# Mutating a nanobody against a DUF6957 protein

The target is a DUF6957 domain-containing protein from Gammaproteobacteria. Its binding site spans helices, strands and loops, and mixes hydrophobic side chains with polar and charged ones.

Target sequence: MNIEEFLDQTDRVFNDEGIPCDFGCSQHSIPTMIEYVKNNLSPYPYTVVSGWKWIDIDVSKEIKEDLKKYGFKPCALFARKVIDAERMRRFNSVRTTLLQGFHNNCIFLTQNTAYILCGPGKRVSINSRVFSSLMG

Starting nanobody: QVQLQESGGGLVQPGGSLRLSCAASGSDVILFYMGWYRQAPGKQREQVATIDLFLFTMYADSVKGRFTISRDNAKNTVYLQMNSLKPEDTAVYYCNARDLSNQNRKSDSWGQGTQVTVSS

Computed backbone of the complex, before any changes:
Amino acid sequence: MNIEEFLDQTDRVFNDEGIPCDFGCSQHSIPTMIEYVKNNLSPYPYTVVSGWKWIDIDVSKEIKEDLKKYGFKPCALFARKVIDAERMRRFNSVRTTLLQGFHNNCIFLTQNTAYILCGPGKRVSINSRVFSSLMG
Amino acid sequence: QVQLQESGGGLVQPGGSLRLSCAASGSDVILFYMGWYRQAPGKQREQVATIDLFLFTMYADSVKGRFTISRDNAKNTVYLQMNSLKPEDTAVYYCNARDLSNQNRKSDSWGQGTQVTVSS
Repeated sequence: MNIEEFLDQTDRVFNDEGIPCDFGCSQHSIPTMIEYVKNNLSPYPYTVVSGWKWIDIDVSKEIKEDLKKYGFKPCALFARKVIDAERMRRFNSVRTTLLQGFHNNCIFLTQNTAYILCGPGKRVSINSRVFSSLMG
Repeated sequence: QVQLQESGGGLVQPGGSLRLSCAASGSDVILFYMGWYRQAPGKQREQVATIDLFLFTMYADSVKGRFTISRDNAKNTVYLQMNSLKPEDTAVYYCNARDLSNQNRKSDSWGQGTQVTVSS
């Protein structure tokens, strides 16, 4: 991957571009989704986010199968704004780690948090080295 | 919190090999950015090798081609294979785990270190 491709993929995560994505819930549905998390996904704390971007991470077959064995999919989330959170947060934006489960078309479950996706979002694909650099 | 225990250090002649192990408990190593660091007397701790959850590795220039980091998720262990050892590799080697599951509160866990001494 050359430097131009690397920077372009980095920009995809943070800019407003991407494929419009049909996931997410309305603001009116947030209390219902919070209740769902509490009743069905305990003990995960919830975090409600908006301005979100679903990140597909391009990985080798071998890595994908290894992740699947441990219950992960090669997807992550960036979100510009935290609307409501069960835990105190240092930042108003979110970069998650890998997806473990997706519920009700709007609940992005990671190893430690259930993210409730409010409103519209976008979807992008990036190389795993680009994703690792953003997390590192 | 993950706890880390290094082993495999010792005394070796120049040109020799050692394999360091970092056994983790309390959490799965697949969830962490794992690394080996070293500190020689009177010097700052320096990064030697890292491995991420996608198996991407990075090496200090001084060890490229001689050292190999690897991960065995089933054994919850990270390894550093050190070949063609030189006296300048003499240091205490530390295992590090960086928790990337919560980007808002990044935290490192360190092992206690294992001594590697390369001398005639």

Residues are numbered sequentially along each chain, without an antibody numbering scheme. All structures and binding outcomes here are predictions, with no laboratory measurements behind them.

At the start, the nanobody's CDR1 loop lies against target L67, Y70, F72 and Q111. CDR2 meets a hydrophobic patch and the helix around target S132, while CDR3 reaches target M135 and nearby loops. Each round mutates the parent, meaning the best design so far.

## Round 1: D52Y and S101I

Q: What happens with D52Y in CDR2 and S101I in CDR3?

A: The variant is predicted to bind worse and is dropped. In the parent, D52 hydrogen-bonds to target S132, and the backbone of S101 to target N112. Bulkier side chains may crowd these polar contacts, but the variant cannot be placed reliably, and neither mutation can be blamed alone.

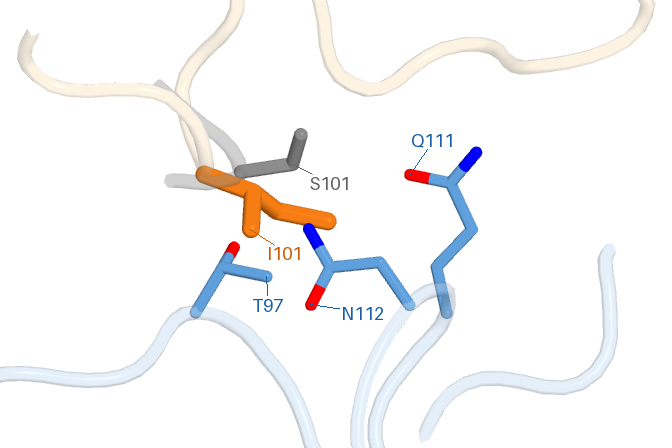
S101I overlaid on the parent's pose, with the old side chain gray, the new one orange, and target T97, Q111 and N112 blue. Dashes in these pictures mark polar contacts in a single prediction; the text counts only contacts that most of the models share.

## Round 2: F54W

Q: How does a larger aromatic ring fare in CDR2, with F54W?

A: Predicted binding is worse, so F54 stays. Its ring sits among target I57, V59, I63, S128 and F131, a mostly hydrophobic pocket. Tryptophan may be too large for it, though there is no dependable pose to confirm this.

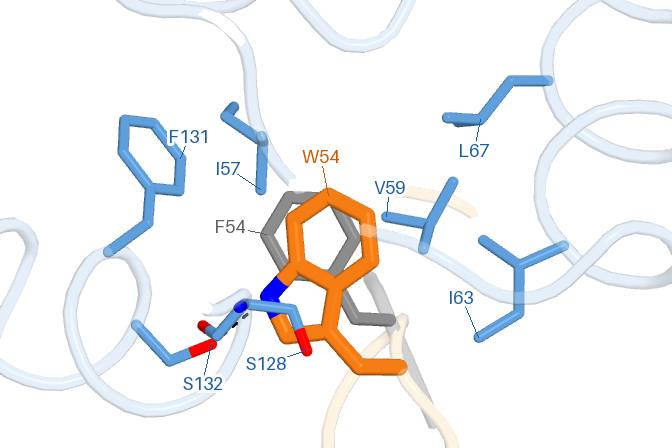
F54W among target I57, V59, I63, L67 and F131.

## Round 3: D52S

Q: What does D52S, a smaller and uncharged side chain in CDR2, do?

A: It is expected to bind worse, and D52 is kept. Serine could in principle replace aspartate's hydrogen bond to target S132, but the variant's placement is too uncertain to show whether it does. Aspartate's reach or charge may matter.

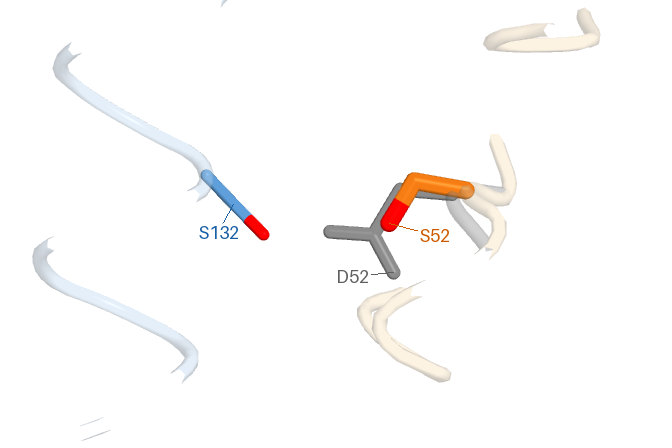
D52S overlaid on the parent's pose, beside target S132.

## Round 4: F54L

Q: What if F54L swaps the CDR2 ring for a branched side chain?

A: This variant is predicted to bind worse and is set aside. No trustworthy pose emerges, but leucine probably fills less of the space between target I57, V59, I63 and F131. Together with F54W, this suggests that shape matters as well as hydrophobicity.

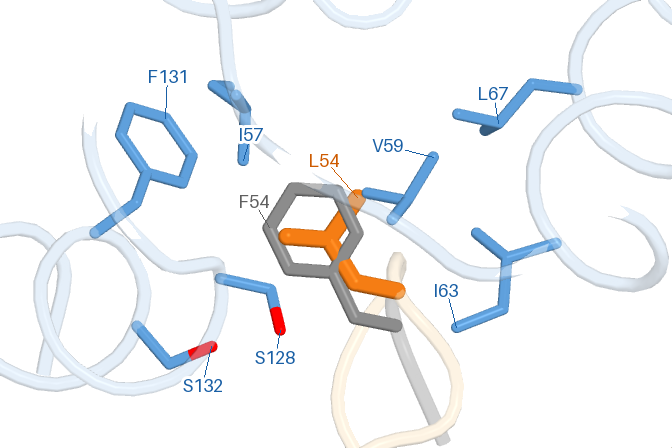
F54L among target I57, V59, I63, L67 and F131.

## Round 5: N102D and N104P

Q: How does the design respond to N102D and N104P, both in CDR3?

A: It is predicted to bind better and becomes the parent. Previously, N102 grazed target N112 and N104 rested on target F91. Neither replacement holds a steady contact in this model. Nanobody Y33 gains contact with target G136, while nanobody Q103 loses target V94. These contacts do not readily explain the gain, although proline might help by stiffening the loop.

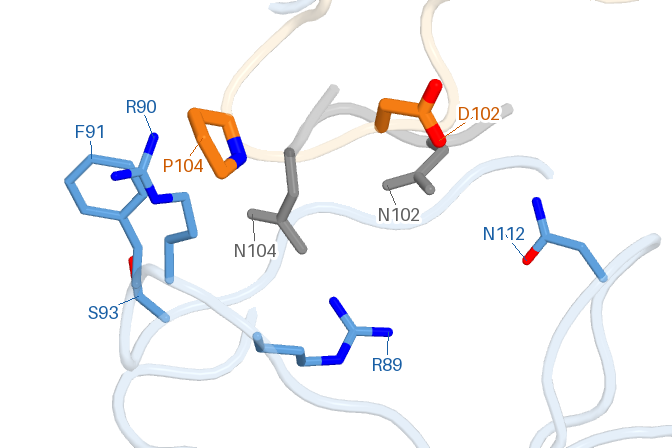
N102D and N104P near target R89, R90, F91 and N112.

## Round 6: F54H and F56Q

Q: What follows when F54H and F56Q make CDR2 more polar?

A: Computed binding is far worse, and both are discarded. In the parent, F54 fills the hydrophobic pocket and F56 lies against target R129; the variant has no reliable placement. Burying a polar histidine is a plausible cost, but its effect cannot be separated from that of F56Q.

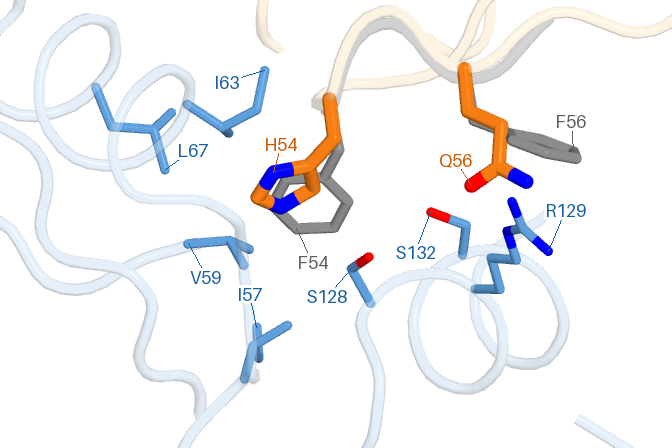
F54H and F56Q overlaid on the parent's pose, near target I57, V59, I63 and R129.

## Round 7: L31F and L100W

Q: What comes of adding aromatics through L31F in CDR1 and L100W in CDR3?

A: Predicted binding is about the same, so the parent stands. L31 touches target F72 and L98, whereas F31 touches F72 and Q111. W100 keeps leucine's contact with target M135 and adds target T97 and L98, and nanobody Y33 also reaches M135. A broader contact surface need not improve the prediction.

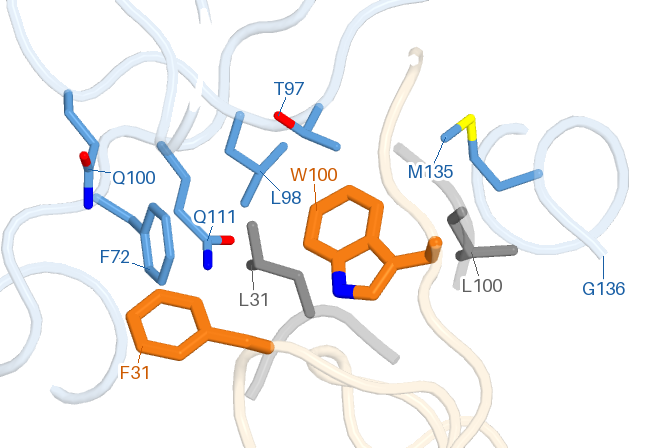
L31F and L100W with target F72, T97, L98, Q111 and M135.

## Round 8: D52S and L53I

Q: How does D52S fare alongside its CDR2 neighbour L53I?

A: The pair is predicted to bind worse and is not kept. S52 preserves the hydrogen bond to target S132, but I53 only brushes target L98, where leucine packed. Nanobody F56 gains contact with target S128. Isoleucine's branching may fit poorly, though D52S was already unfavorable alone and could account for the decline.

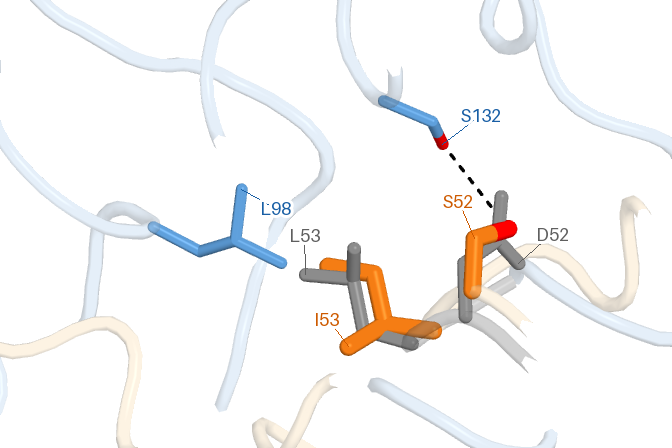
D52S and L53I beside target L98 and S132.

## Round 9: L53Y and L100F

Q: What is the effect of L53Y in CDR2 with L100F in CDR3?

A: Modelled binding gets worse, so both leucines remain. Y53 gives up target L98 and only skims target I63, while F100 meets target M135 as leucine did. Lost packing at position 53 is the likelier cause, although it is not tested alone.

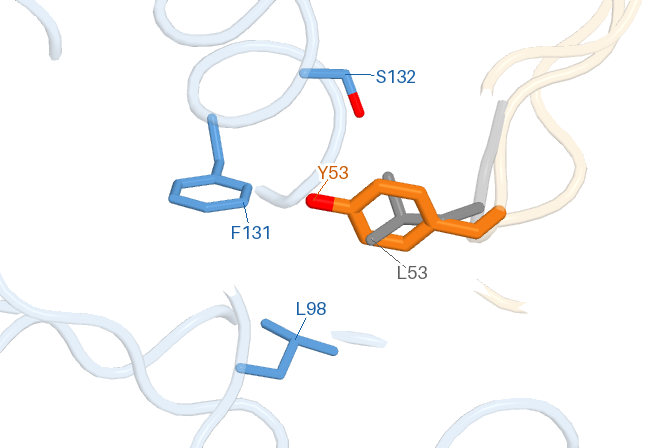
L53Y near target L98, F131 and S132.

## Round 10: F56N

Q: What happens when F56N replaces a CDR2 ring with a small amide?

A: The nanobody is predicted to bind better, and N56 is carried forward. Like phenylalanine, asparagine lies against target R129, but it also hydrogen-bonds to target S128. A polar side chain seems to suit this polar edge of the pocket, and as the only mutation it earns the credit.

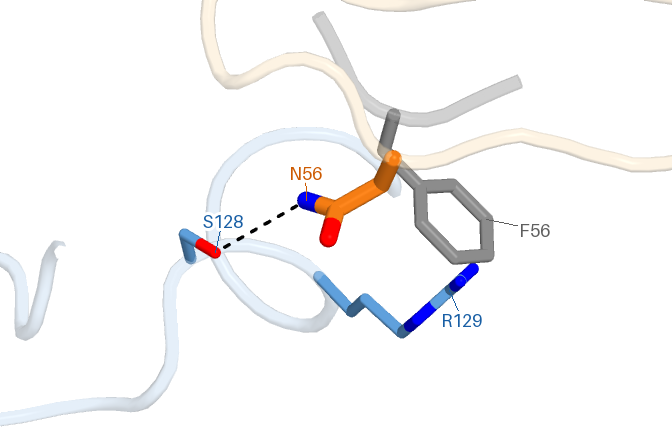
F56N beside target S128 and R129.

## Round 11: L31F and T57D

Q: Where does L31F in CDR1 lead when paired with T57D in CDR2?

A: It leads to worse predicted binding, and the parent is retained. F31 again keeps target F72 and trades target L98 for Q111. Position 57 hydrogen-bonds to target R129 through its backbone both before and after, and the new negative charge shows no salt bridge. The contacts leave the decline unexplained.

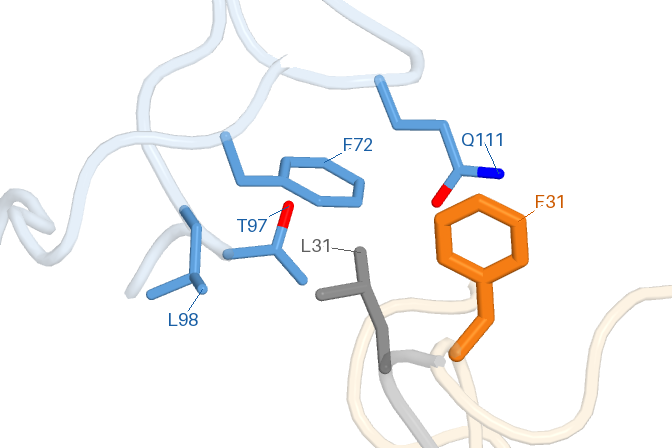
L31F with target F72, T97, L98 and Q111.

## Round 12: D52I and L53M

Q: How do D52I and L53M, side by side in CDR2, affect the design?

A: It is expected to bind far worse, and neither is adopted. Isoleucine's side chain cannot make the hydrogen bond from D52 to target S132, and flexible methionine may not match leucine's fit against target L98. Both ideas are inferences, since the variant has no dependable pose.

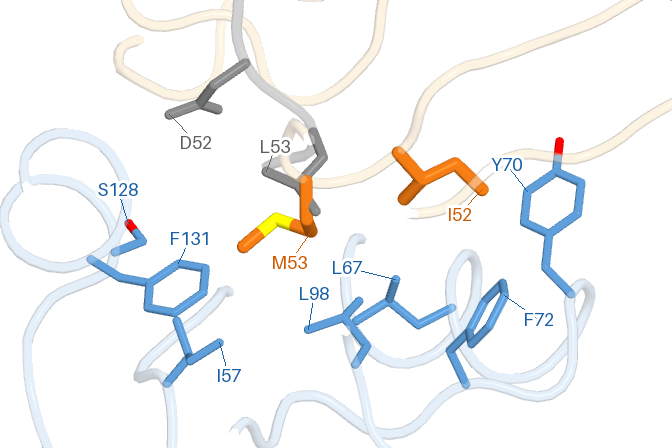
D52I and L53M near target I57, L67, F72, L98 and F131.

## Round 13: F54P

Q: What does proline do in CDR2, as F54P?

A: Binding is predicted to be far worse, so F54 remains. In this parent, its ring touches target I57, V59, I63, L67, L98, S128 and F131. The variant cannot be positioned with confidence, but proline would likely leave much of the pocket empty and could distort the loop.

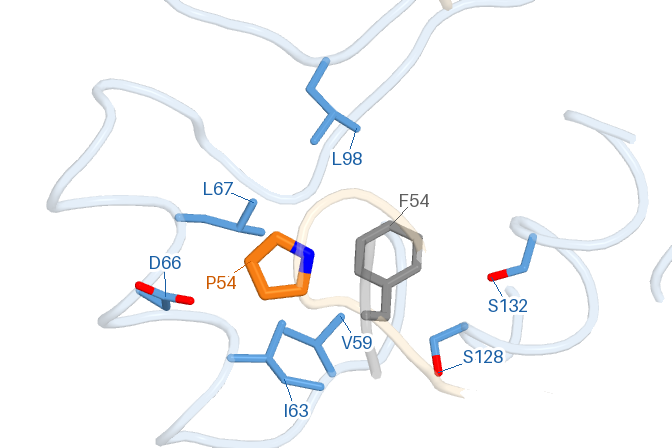
F54P among target V59, I63, L67, L98 and S128.

## Round 14: V29T

Q: What results from V29T, which puts a hydroxyl into CDR1?

A: Predicted binding hardly changes, and V29 stays. Valine has no lasting contact in the parent, whereas threonine meets target Q111. Nanobody F32 gains target S132 and M135, and nanobody L100 gains target F72. Meanwhile, nanobody L31 leaves target F72 and L98, and D52 loses its packing against target S132. The gains and losses may cancel.

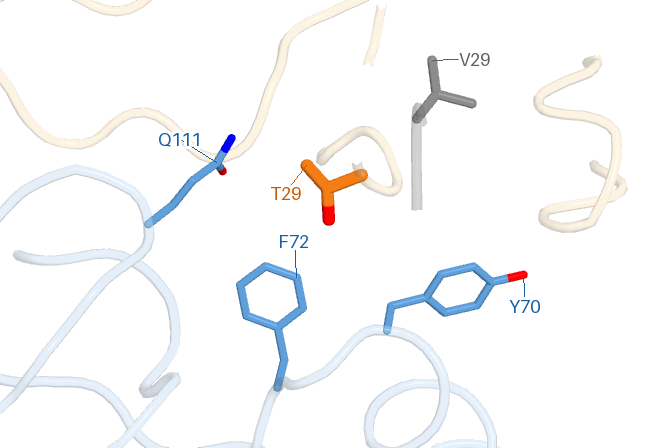
V29T near target Y70, F72 and Q111, with the parent overlaid on the variant's pose.

## Round 15: I30P and L100V

Q: How do I30P in CDR1 and L100V in CDR3 fare together?

A: The variant is predicted to bind better and takes over as parent. P30 keeps target Y70 but gives up L67, and V100 still meets target M135. Nanobody V29 gains target F72, and nanobody F32 gains target F131 and S132. Nanobody L31 loses target F72 and L98, and D52 loses its packing against target S132. Proline may settle CDR1 into a more favorable shape, but neither mutation is isolated.

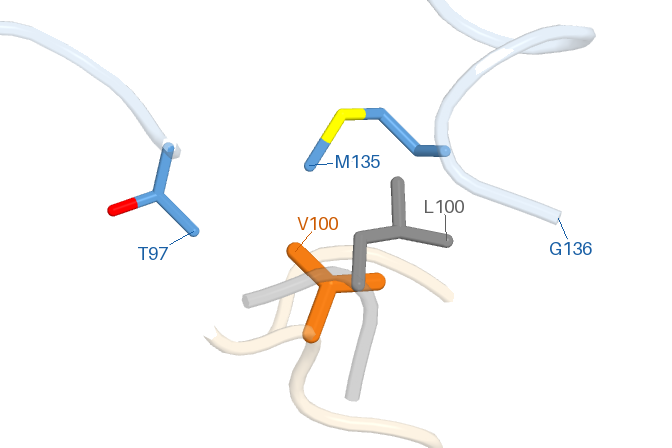
L100V beside target T97, M135 and G136.

## Round 16: D99T and R105W

Q: What if D99T and R105W remove opposite charges from CDR3?

A: Computed binding stays roughly level, and the parent is unchanged. Neither position steadily touches the target, before or after, which may explain the tolerance. Nearby, nanobody P104 shifts from target F91 to R95, and nanobody Q103 forms a backbone-to-backbone hydrogen bond with that arginine. Nanobody Y33 also gains packing against target S132.

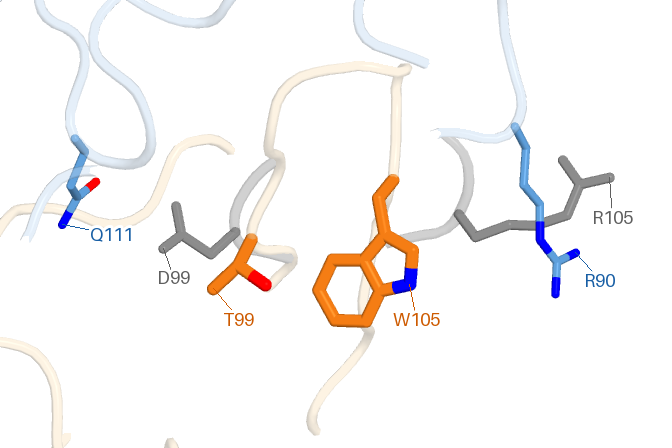
D99T and R105W with target R90 and Q111.

## Round 17: N56I

Q: How does a branched hydrophobic side chain do in CDR2, with N56I?

A: The prediction is for worse binding, so N56 is kept. Isoleucine touches target S128 and R129 but lacks asparagine's hydrogen bond to S128, a likely cost. Nanobody F32 trades target S132 for L98, nanobody L53 gains target F72, and framework N73 loses its backbone hydrogen bond to target Y70.

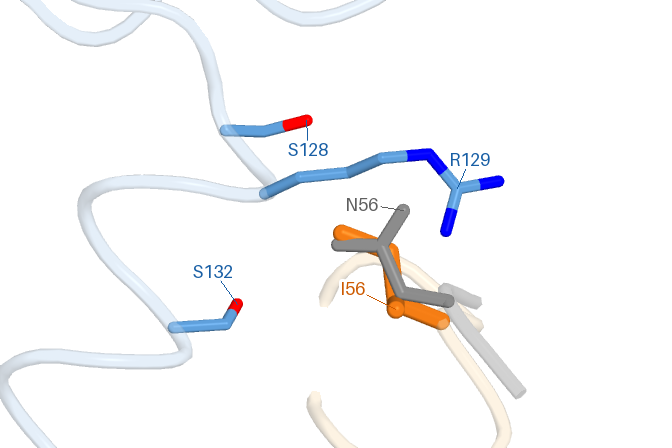
N56I beside target S128, R129 and S132.

## Round 18: N56L

Q: What about N56L, closer in shape to this CDR2 asparagine?

A: It too is predicted to bind worse and is dropped. Leucine rests against target S128 and R129 without the hydrogen bond. Nanobody L53 gains target F72, but nanobody F32 and P104 lose target S132 and F91 respectively, and framework N73 loses its backbone bond to target Y70. Phenylalanine, isoleucine and leucine all trail asparagine here, which points to the value of its polar amide.

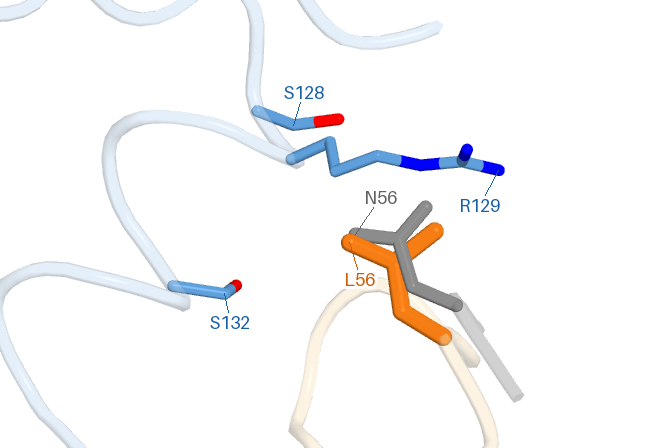
N56L beside target S128, R129 and S132.

## The final design

The best design is the one from round 15, carrying I30P, F56N, L100V, N102D and N104P. It is predicted to bind far better than the start, and its interface is modelled with confidence.

Final sequence: QVQLQESGGGLVQPGGSLRLSCAASGSDVPLFYMGWYRQAPGKQREQVATIDLFLNTMYADSVKGRFTISRDNAKNTVYLQMNSLKPEDTAVYYCNARDVSDQPRKSDSWGQGTQVTVSS

In this model, nanobody D102 hydrogen-bonds to target T97, T110 and Y115, and nanobody P104 rests on target F91. Neither had steady contacts when introduced, so these cannot be assumed to explain round 5.

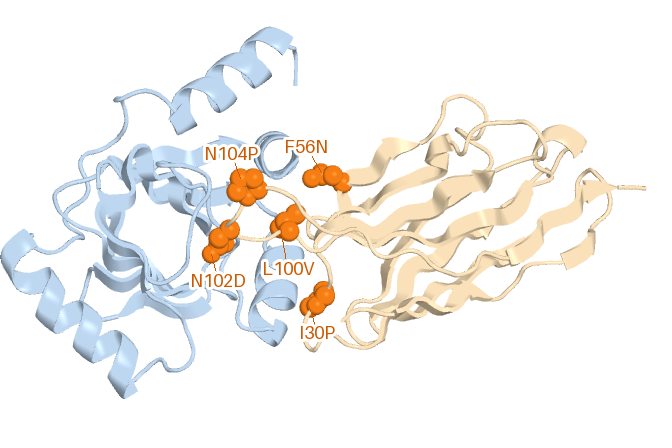
The whole final complex, with the target pale blue, the nanobody pale orange and side chains that differ from the start as orange spheres.

## What this target wants from a binder

The predictions favor a CDR2 with phenylalanine at 54, filling the pocket lined by target I57, V59, L67, L98 and F131. Beside it they favor short polar side chains: D52 bonding to target S132, and N56 bonding to target S128 while lying against R129. Leucine appears to suit 53, although it was only replaced in paired mutations.

Around this core, the favored nanobody places hydrophobic V29 and P30 against target F72 and Y70, and F32 and V100 against target M135. Its Y33 and R98 hydrogen-bond to the target backbone at S132 and G136, while framework N73 and A74 hold the target helix bearing D66 and Y70. CDR3 offers aspartate at 102 to a cluster of target hydroxyls, and proline at 104 to an aromatic ring. The choices at 30, 100, 102 and 104 are supported only as pairs.

The predictions argue against resizing or reshaping the ring at 54, replacing the aspartate at 52, or putting a hydrophobic side chain at 56. Larger aromatics at 31 and 100 bring no predicted benefit in the combinations tried.